# Sequential replacements in a nanobody against a DUF4268 domain-containing protein

The target was a DUF4268 domain-containing protein from Adlercreutzia; the binder was a nanobody. Residues are numbered sequentially along each chain shown.

Target sequence: MVKMSGELTETERVKLSYWTKYHEIAQENSEFMALFKPRKPSKDHWSTLGCGSSEYHMALLIDTQHKRIGIEFYVPDNKEIGHRAISLRDKFEAVLQLKAAPFDAKKASGLRFYKDGYDIKGKPEKWSSFIATQLRWAIAMKELIDELGL

Starting nanobody sequence: QVQLVESGGGPVEAGGSLRLSCAASGRTSGLGGMAWFRQAPGKEREFLSVLLRHTGPTSIADSVKGRFTMSRDPAKITVYLQMNGLKPEDTAVYYCAAIRLSSLPGPRDIRGYGDWGQGTQVTVSS

All structures and binding outcomes described here were computed, not measured, and would need to be confirmed by experiment.

## 1. R53G

With R53G installed in the CDR2 loop, the nanobody was predicted to prove a far inferior binder to the starting design, which remained the best design so far. Binder R53 had formed salt bridges with E31 and E143, two acidic residues on target helices. Glycine has no side chain to carry a charge, so the loss of both bridges probably explains the drop. The model of this variant was too uncertain to show what replaced them.

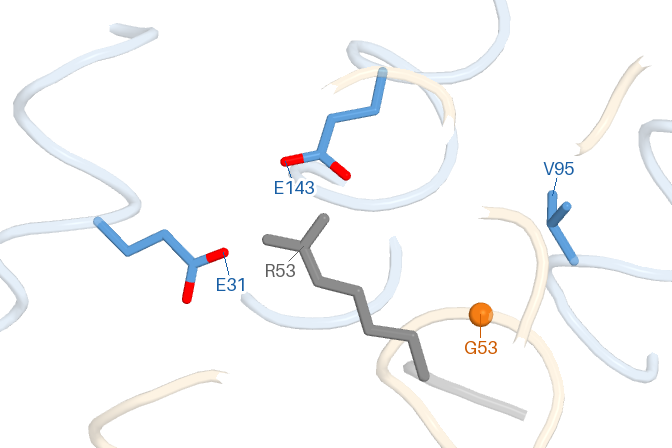
Close-up of R53G, with the old side chain in gray, the new one in orange and target residues E31, V95 and E143 in blue. The close-ups each come from a single predicted structure, whose polar contacts are dashed; the description keeps to bonds found in a majority of the models.

## 2. L52G, L101N and S102G

Carrying L52G, L101N and S102G, the complex was predicted to be far less stable than the running best, and the starting design was kept. In CDR2, L52 had only grazed target A94 and Q97. In CDR3, L101 had lain against V95, E143 and L144, while S102 had hydrogen-bonded to E147 and, through its backbone, to K91. Polar asparagine probably suits the L101 site poorly, but the three replacements came together and their shares cannot be separated. No reliable pose was obtained.

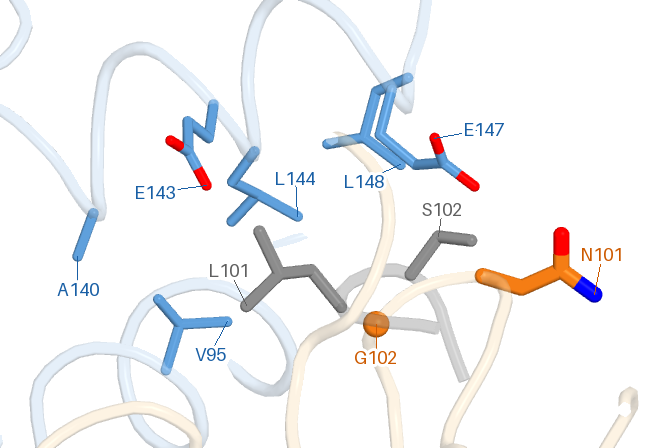
Close-up of L101N and S102G, laid onto the earlier design's pose, with target residues V95, A140, E143, L144, E147 and L148.

## 3. H54F

Upon H54F, in CDR2, the complex was predicted to form more readily, and the variant became the best design so far. H54 had hydrogen-bonded to target R136 and E143 and rested against R136 and A140. F54 gave up those hydrogen bonds but covered R136, I139 and A140. A nonpolar ring probably suits I139 and A140 better than histidine does. Elsewhere, the backbone of binder G30 gained a hydrogen bond to E143, while S102 and L104 lost some packing, against E147 and A94 respectively.

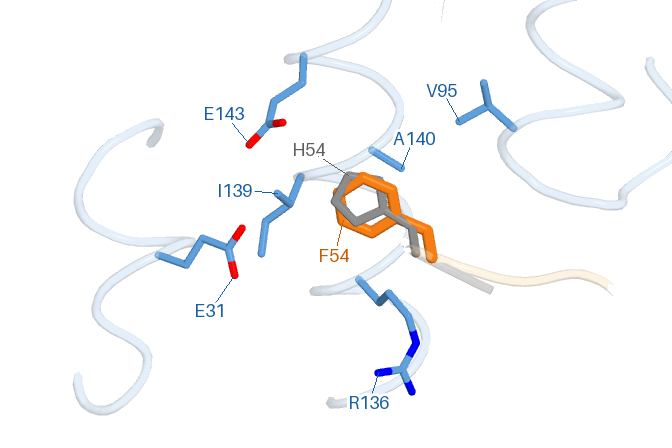
Close-up of H54F, with target residues E31, V95, R136, I139, A140 and E143.

## 4. L31Y and L101N

L31Y and L101N were evaluated together on the design carrying F54, and the predicted effect on binding was strongly unfavorable. The F54 design was retained. L31, in CDR1, had made only slight contact with target E143, whereas L101 had packed against V95, E143 and L144. Placing a polar amide beside V95 and L144 was probably costly, though the pair does not show how much L31Y contributed. The variant's own contacts could not be modelled with confidence.

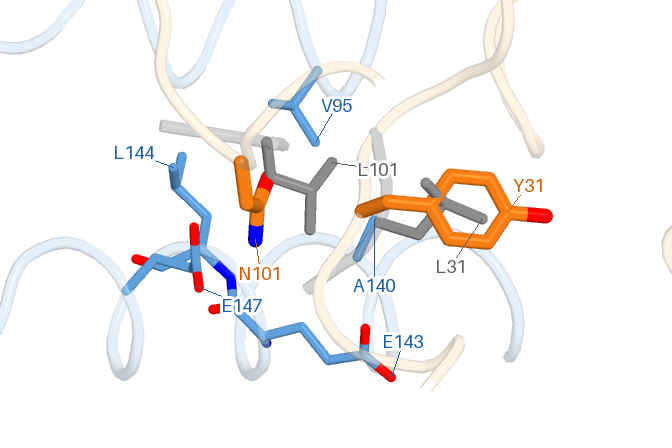
Close-up of L31Y and L101N, laid onto the earlier design's pose, with target residues V95, A140, E143, L144 and E147.

## 5. S29F, F54H and P107L

The triple replacement S29F, F54H and P107L was classified by prediction as affinity-reducing, by a clear but not extreme margin, and was not carried forward. In CDR1, F29 gained contact with target E143 and D146, where S29 had only brushed E143. H54 regained a hydrogen bond to E143 but lost the packing against R136 and I139. Position 107, in CDR3, had no lasting target contact before or after. The return to histidine may have cost nonpolar packing, but the combination does not isolate it; L104 even gained contacts with K91 and A94.

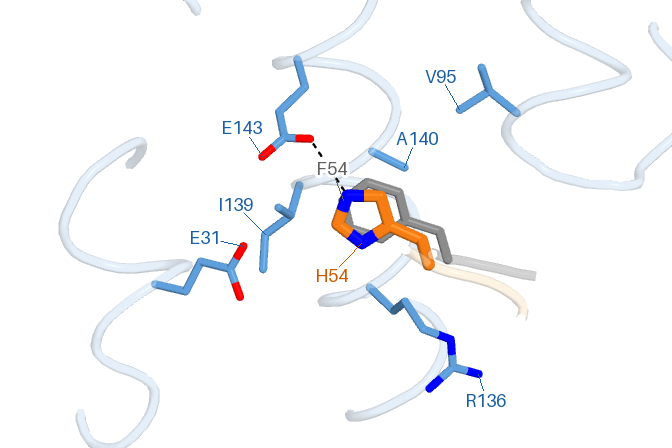
Close-up of F54H, with target residues E31, V95, R136, I139, A140 and E143.

## 6. S29Y

The S29Y form of the binder was predicted to grip the target more tightly and became the best design so far, now carrying Y29 and F54. S29 had made only slight contact with E143. Y29 packed against L35, E143 and D146 and hydrogen-bonded to D146. Tyrosine probably suits this site because it combines an aromatic surface with a polar hydroxyl. The predicted gain came despite the loss of the hydrogen bond between binder S102 and target E147.

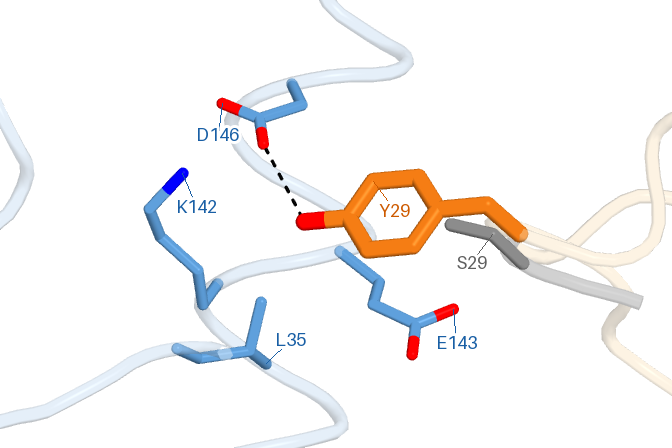
Close-up of S29Y, with target residues L35, K142, E143 and D146.

## 7. S103R

With S103R installed in CDR3, the nanobody was predicted to prove a far inferior binder, and the best design so far was unchanged. S103 had no steady contact with the target, so no obvious interaction was removed. The variant's pose was too uncertain to reveal a new one. The contacts therefore do not explain this result.

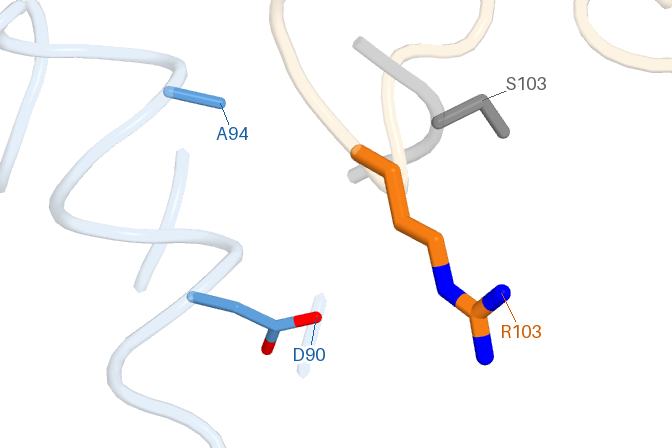
Close-up of S103R, laid onto the earlier design's pose, with target residues D90 and A94.

## 8. Y29W

Carrying Y29W, the complex was predicted to be far less stable than the running best, so Y29 was retained. The tyrosine had packed against target L35, E143 and D146 and hydrogen-bonded to D146. Tryptophan is also aromatic, but it is bulkier and lacks the hydroxyl; either difference may have been responsible. No dependable pose was available to decide between them.

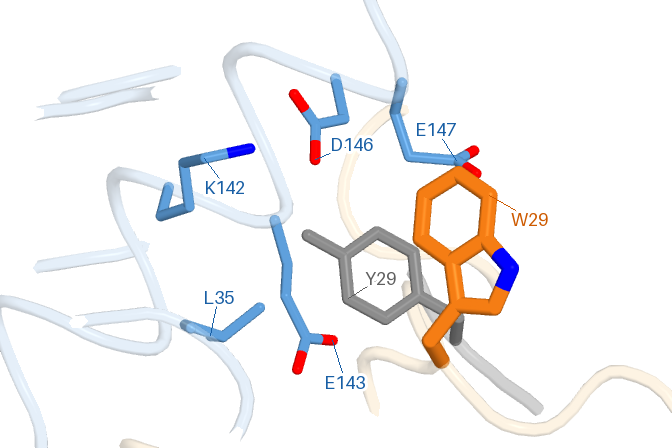
Close-up of Y29W, with target residues L35, K142, E143, D146 and E147.

## 9. T55M and L104I

Upon T55M and L104I, the complex was predicted to form more readily, and both replacements were carried forward. In CDR2, T55 had touched only Q97, a target loop residue; M55 reached L96, Q97, R136 and W137. In CDR3, I104 contacted A94 as well as V95, where L104 had contacted V95 alone. Methionine's longer, nonpolar side chain probably helped cover L96 and W137, but the two replacements were not tested apart.

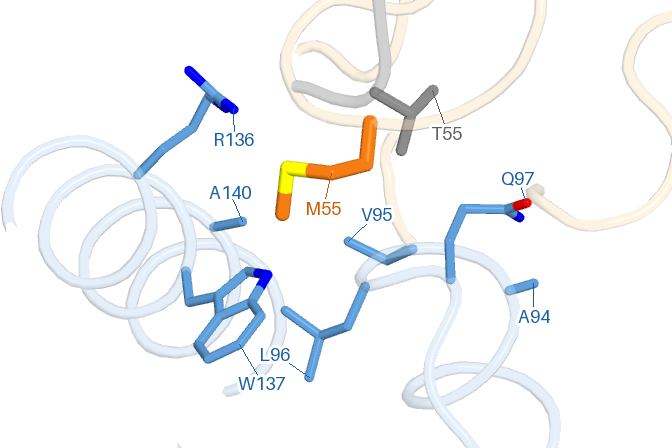
Close-up of T55M, with target residues A94, V95, L96, Q97, R136, W137 and A140.

## 10. Y29K and F54W

Y29K and F54W were evaluated together, and the predicted effect on binding was strongly unfavorable; neither was kept. Y29 had contacted L35, E143 and D146, and F54 had covered R136, I139 and A140. Lysine offers a positive charge near two acidic residues but no aromatic ring, while tryptophan keeps an aromatic surface but adds bulk. Either change could have been harmful, and the lack of a trustworthy pose leaves the cause open.

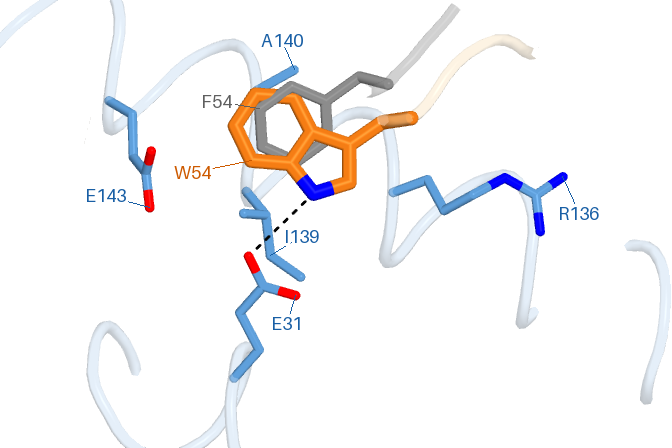
Close-up of F54W, with target residues E31, R136, I139, A140 and E143.

## 11. Y29R, G30S and F54H

The variant with Y29R, G30S and F54H was classified by prediction as strongly affinity-reducing, and the best design so far stood. These replacements altered three contact sites at once: the packing and hydrogen bond of Y29, the backbone hydrogen bond from G30 to target E143, and the packing of F54 on R136, I139 and A140. Losing two aromatic contacts probably mattered, but the share of each replacement is unknown, and the new contacts could not be modelled reliably.

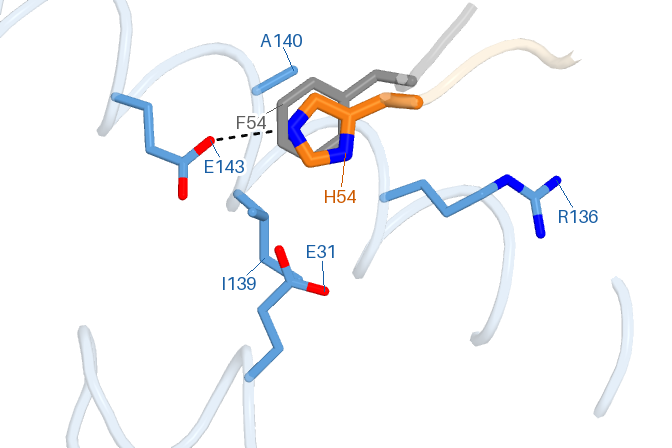
Close-up of F54H, with target residues E31, R136, I139, A140 and E143.

## 12. Y29R, F54H and I104L

The form carrying Y29R, F54H and I104L was predicted to grip the target far less tightly, and the best design so far was kept. Here the pose could be read. R29 retained contact only with E143, losing L35 and D146. H54 touched A140 and hydrogen-bonded to E143 but no longer packed on R136 or I139. L104 made only light contact with A94 and V95, and M55 lost Q97. The shrunken contact surface probably contributed, without singling out one replacement.

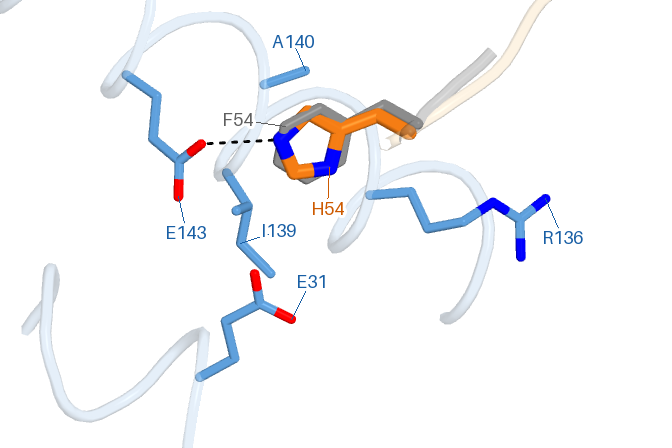
Close-up of F54H, with target residues E31, R136, I139, A140 and E143.

## 13. Y29E

With Y29E installed, the nanobody was predicted to prove an inferior binder, though not drastically so, and Y29 was retained. E29 made only slight contact with target E143, losing the packing on L35 and D146 and the hydrogen bond to D146. A negative charge near acidic E143 and D146 was probably unwelcome. New packing between binder R100 and target E147 did not offset the predicted loss.

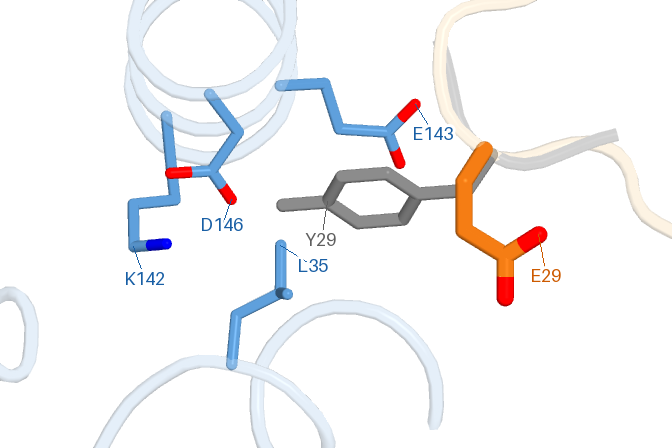
Close-up of Y29E, with target residues L35, K142, E143 and D146.

## 14. R53S

Carrying R53S, the complex was predicted to be far less stable than the running best, which kept R53. The arginine had formed salt bridges with E31 and E143. Serine is polar but short and uncharged, so it probably could not replace them. The variant's pose was not reliable enough to show any alternative contacts.

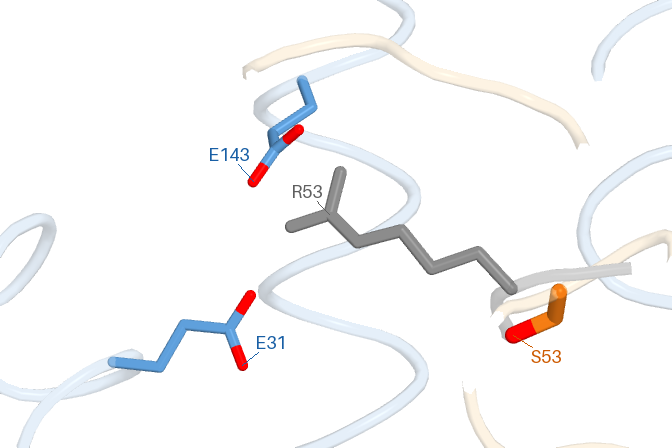
Close-up of R53S, laid onto the earlier design's pose, with target residues E31 and E143.

## 15. P57V, S103R and I104L

Upon P57V, S103R and I104L, the complex was predicted to form more readily, and all three replacements were carried forward. V57, in CDR2, packed against Q97, which P57 had merely grazed. R103 made slight contact with K91, and L104 lightly touched K91, A94 and V95. F54 also gained contact with E143, and S102 with E147. The added packing may have helped; R103 beside K91, both positively charged, offers no clear reason for a gain. The individual contributions remain unresolved.

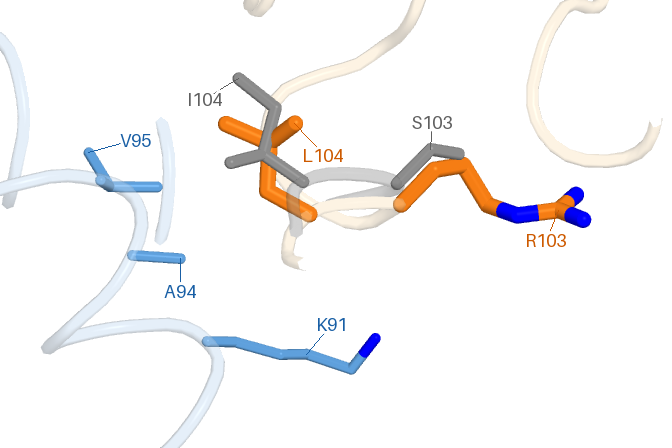
Close-up of S103R and I104L, with target residues K91, A94 and V95.

## 16. L101I

L101I was evaluated for its effect on binding, and the prediction was neutral; the best design so far kept L101. The leucine had packed against V95, E143 and L144. Isoleucine preserved all three contacts and added E147. The two side chains are similar in size and both nonpolar, which probably accounts for the similar outcome.

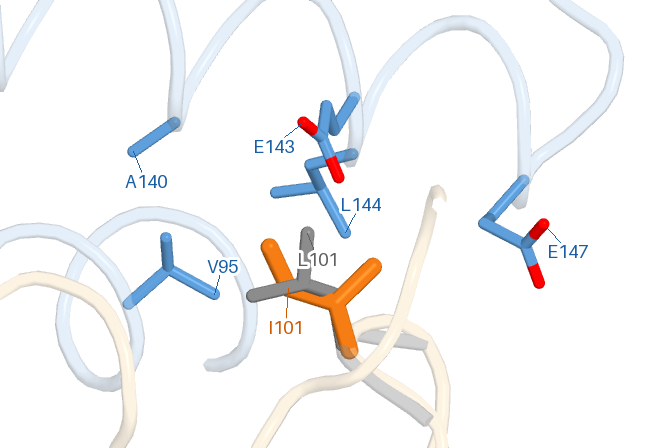
Close-up of L101I, with target residues V95, A140, E143, L144 and E147.

## 17. F54I

The F54I variant was classified by prediction as strongly affinity-reducing, and F54 was retained. The phenylalanine had contacted R136, I139, A140 and E143. Isoleucine contacted R136, W137 and A140, losing I139 and E143, while neighboring M55 lost L96, R136 and W137. Isoleucine is nonpolar but lacks an aromatic ring, and its smaller surface probably covered this site less well.

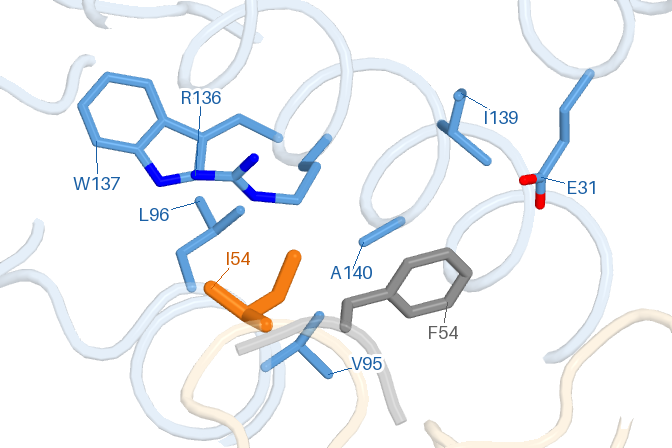
Close-up of F54I, with target residues E31, V95, L96, R136, W137, I139 and A140.

## Final design

The overall best was the design from the fifteenth variant, predicted to bind far better than the start. It carried S29Y, H54F, T55M, P57V and S103R; position 104 had returned to leucine.

Final nanobody sequence: QVQLVESGGGPVEAGGSLRLSCAASGRTYGLGGMAWFRQAPGKEREFLSVLLRFMGVTSIADSVKGRFTMSRDPAKITVYLQMNGLKPEDTAVYYCAAIRLSRLPGPRDIRGYGDWGQGTQVTVSS

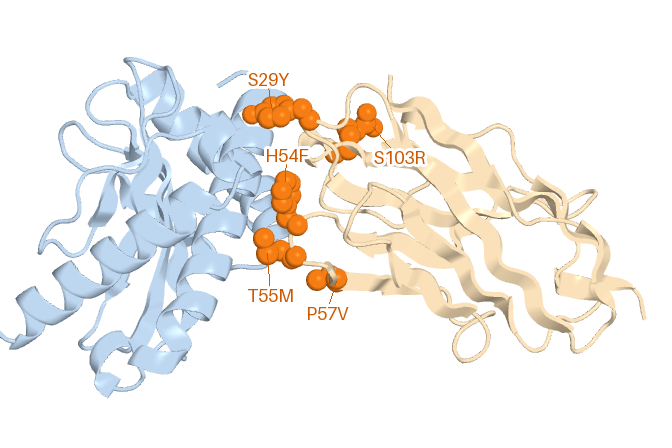
The whole final complex, with the target in pale blue, the binder in pale orange and the side chains that differ from the start as orange spheres.

## What this target wants from a binder

The predictions favor a positive charge at the center of CDR2. R53 bridges target E31 and E143, and both glycine and serine there were predicted to be far worse. Next to it, position 54 favors phenylalanine over R136, I139 and A140. Histidine was weaker in the direct comparison and isoleucine much weaker; tryptophan was tried only alongside Y29K, so its own effect is uncertain.

Position 29 favors tyrosine, which packs near L35, E143 and D146 and hydrogen-bonds to D146. Tryptophan and glutamate were each predicted to be worse on their own. Phenylalanine, lysine and arginine appeared only in unfavorable combinations, so the case against them is weaker.

Position 101 favors a nonpolar side chain against V95 and L144: leucine and isoleucine were predicted to be equivalent, and asparagine appeared only in two poor combinations. Methionine at 55 and valine at 57 extend contact around Q97, but each arrived with other replacements. Leucine and isoleucine at 104 both occurred in improved designs, so neither is clearly preferred.

R27 and R100 form salt bridges with E147 in the final model, and the S102 backbone hydrogen-bonds to K91. These contacts seem worth keeping, although neither arginine was tested by replacement and S102 was changed only in combination. Arginine at 103 calls for caution: it was predicted to be harmful alone, yet was part of a later improvement. Overall, the predictions favor keeping R53's charge, keeping the aromatic residues at 29 and 54, and avoiding acidic residues at 29 near the target's own acidic side chains.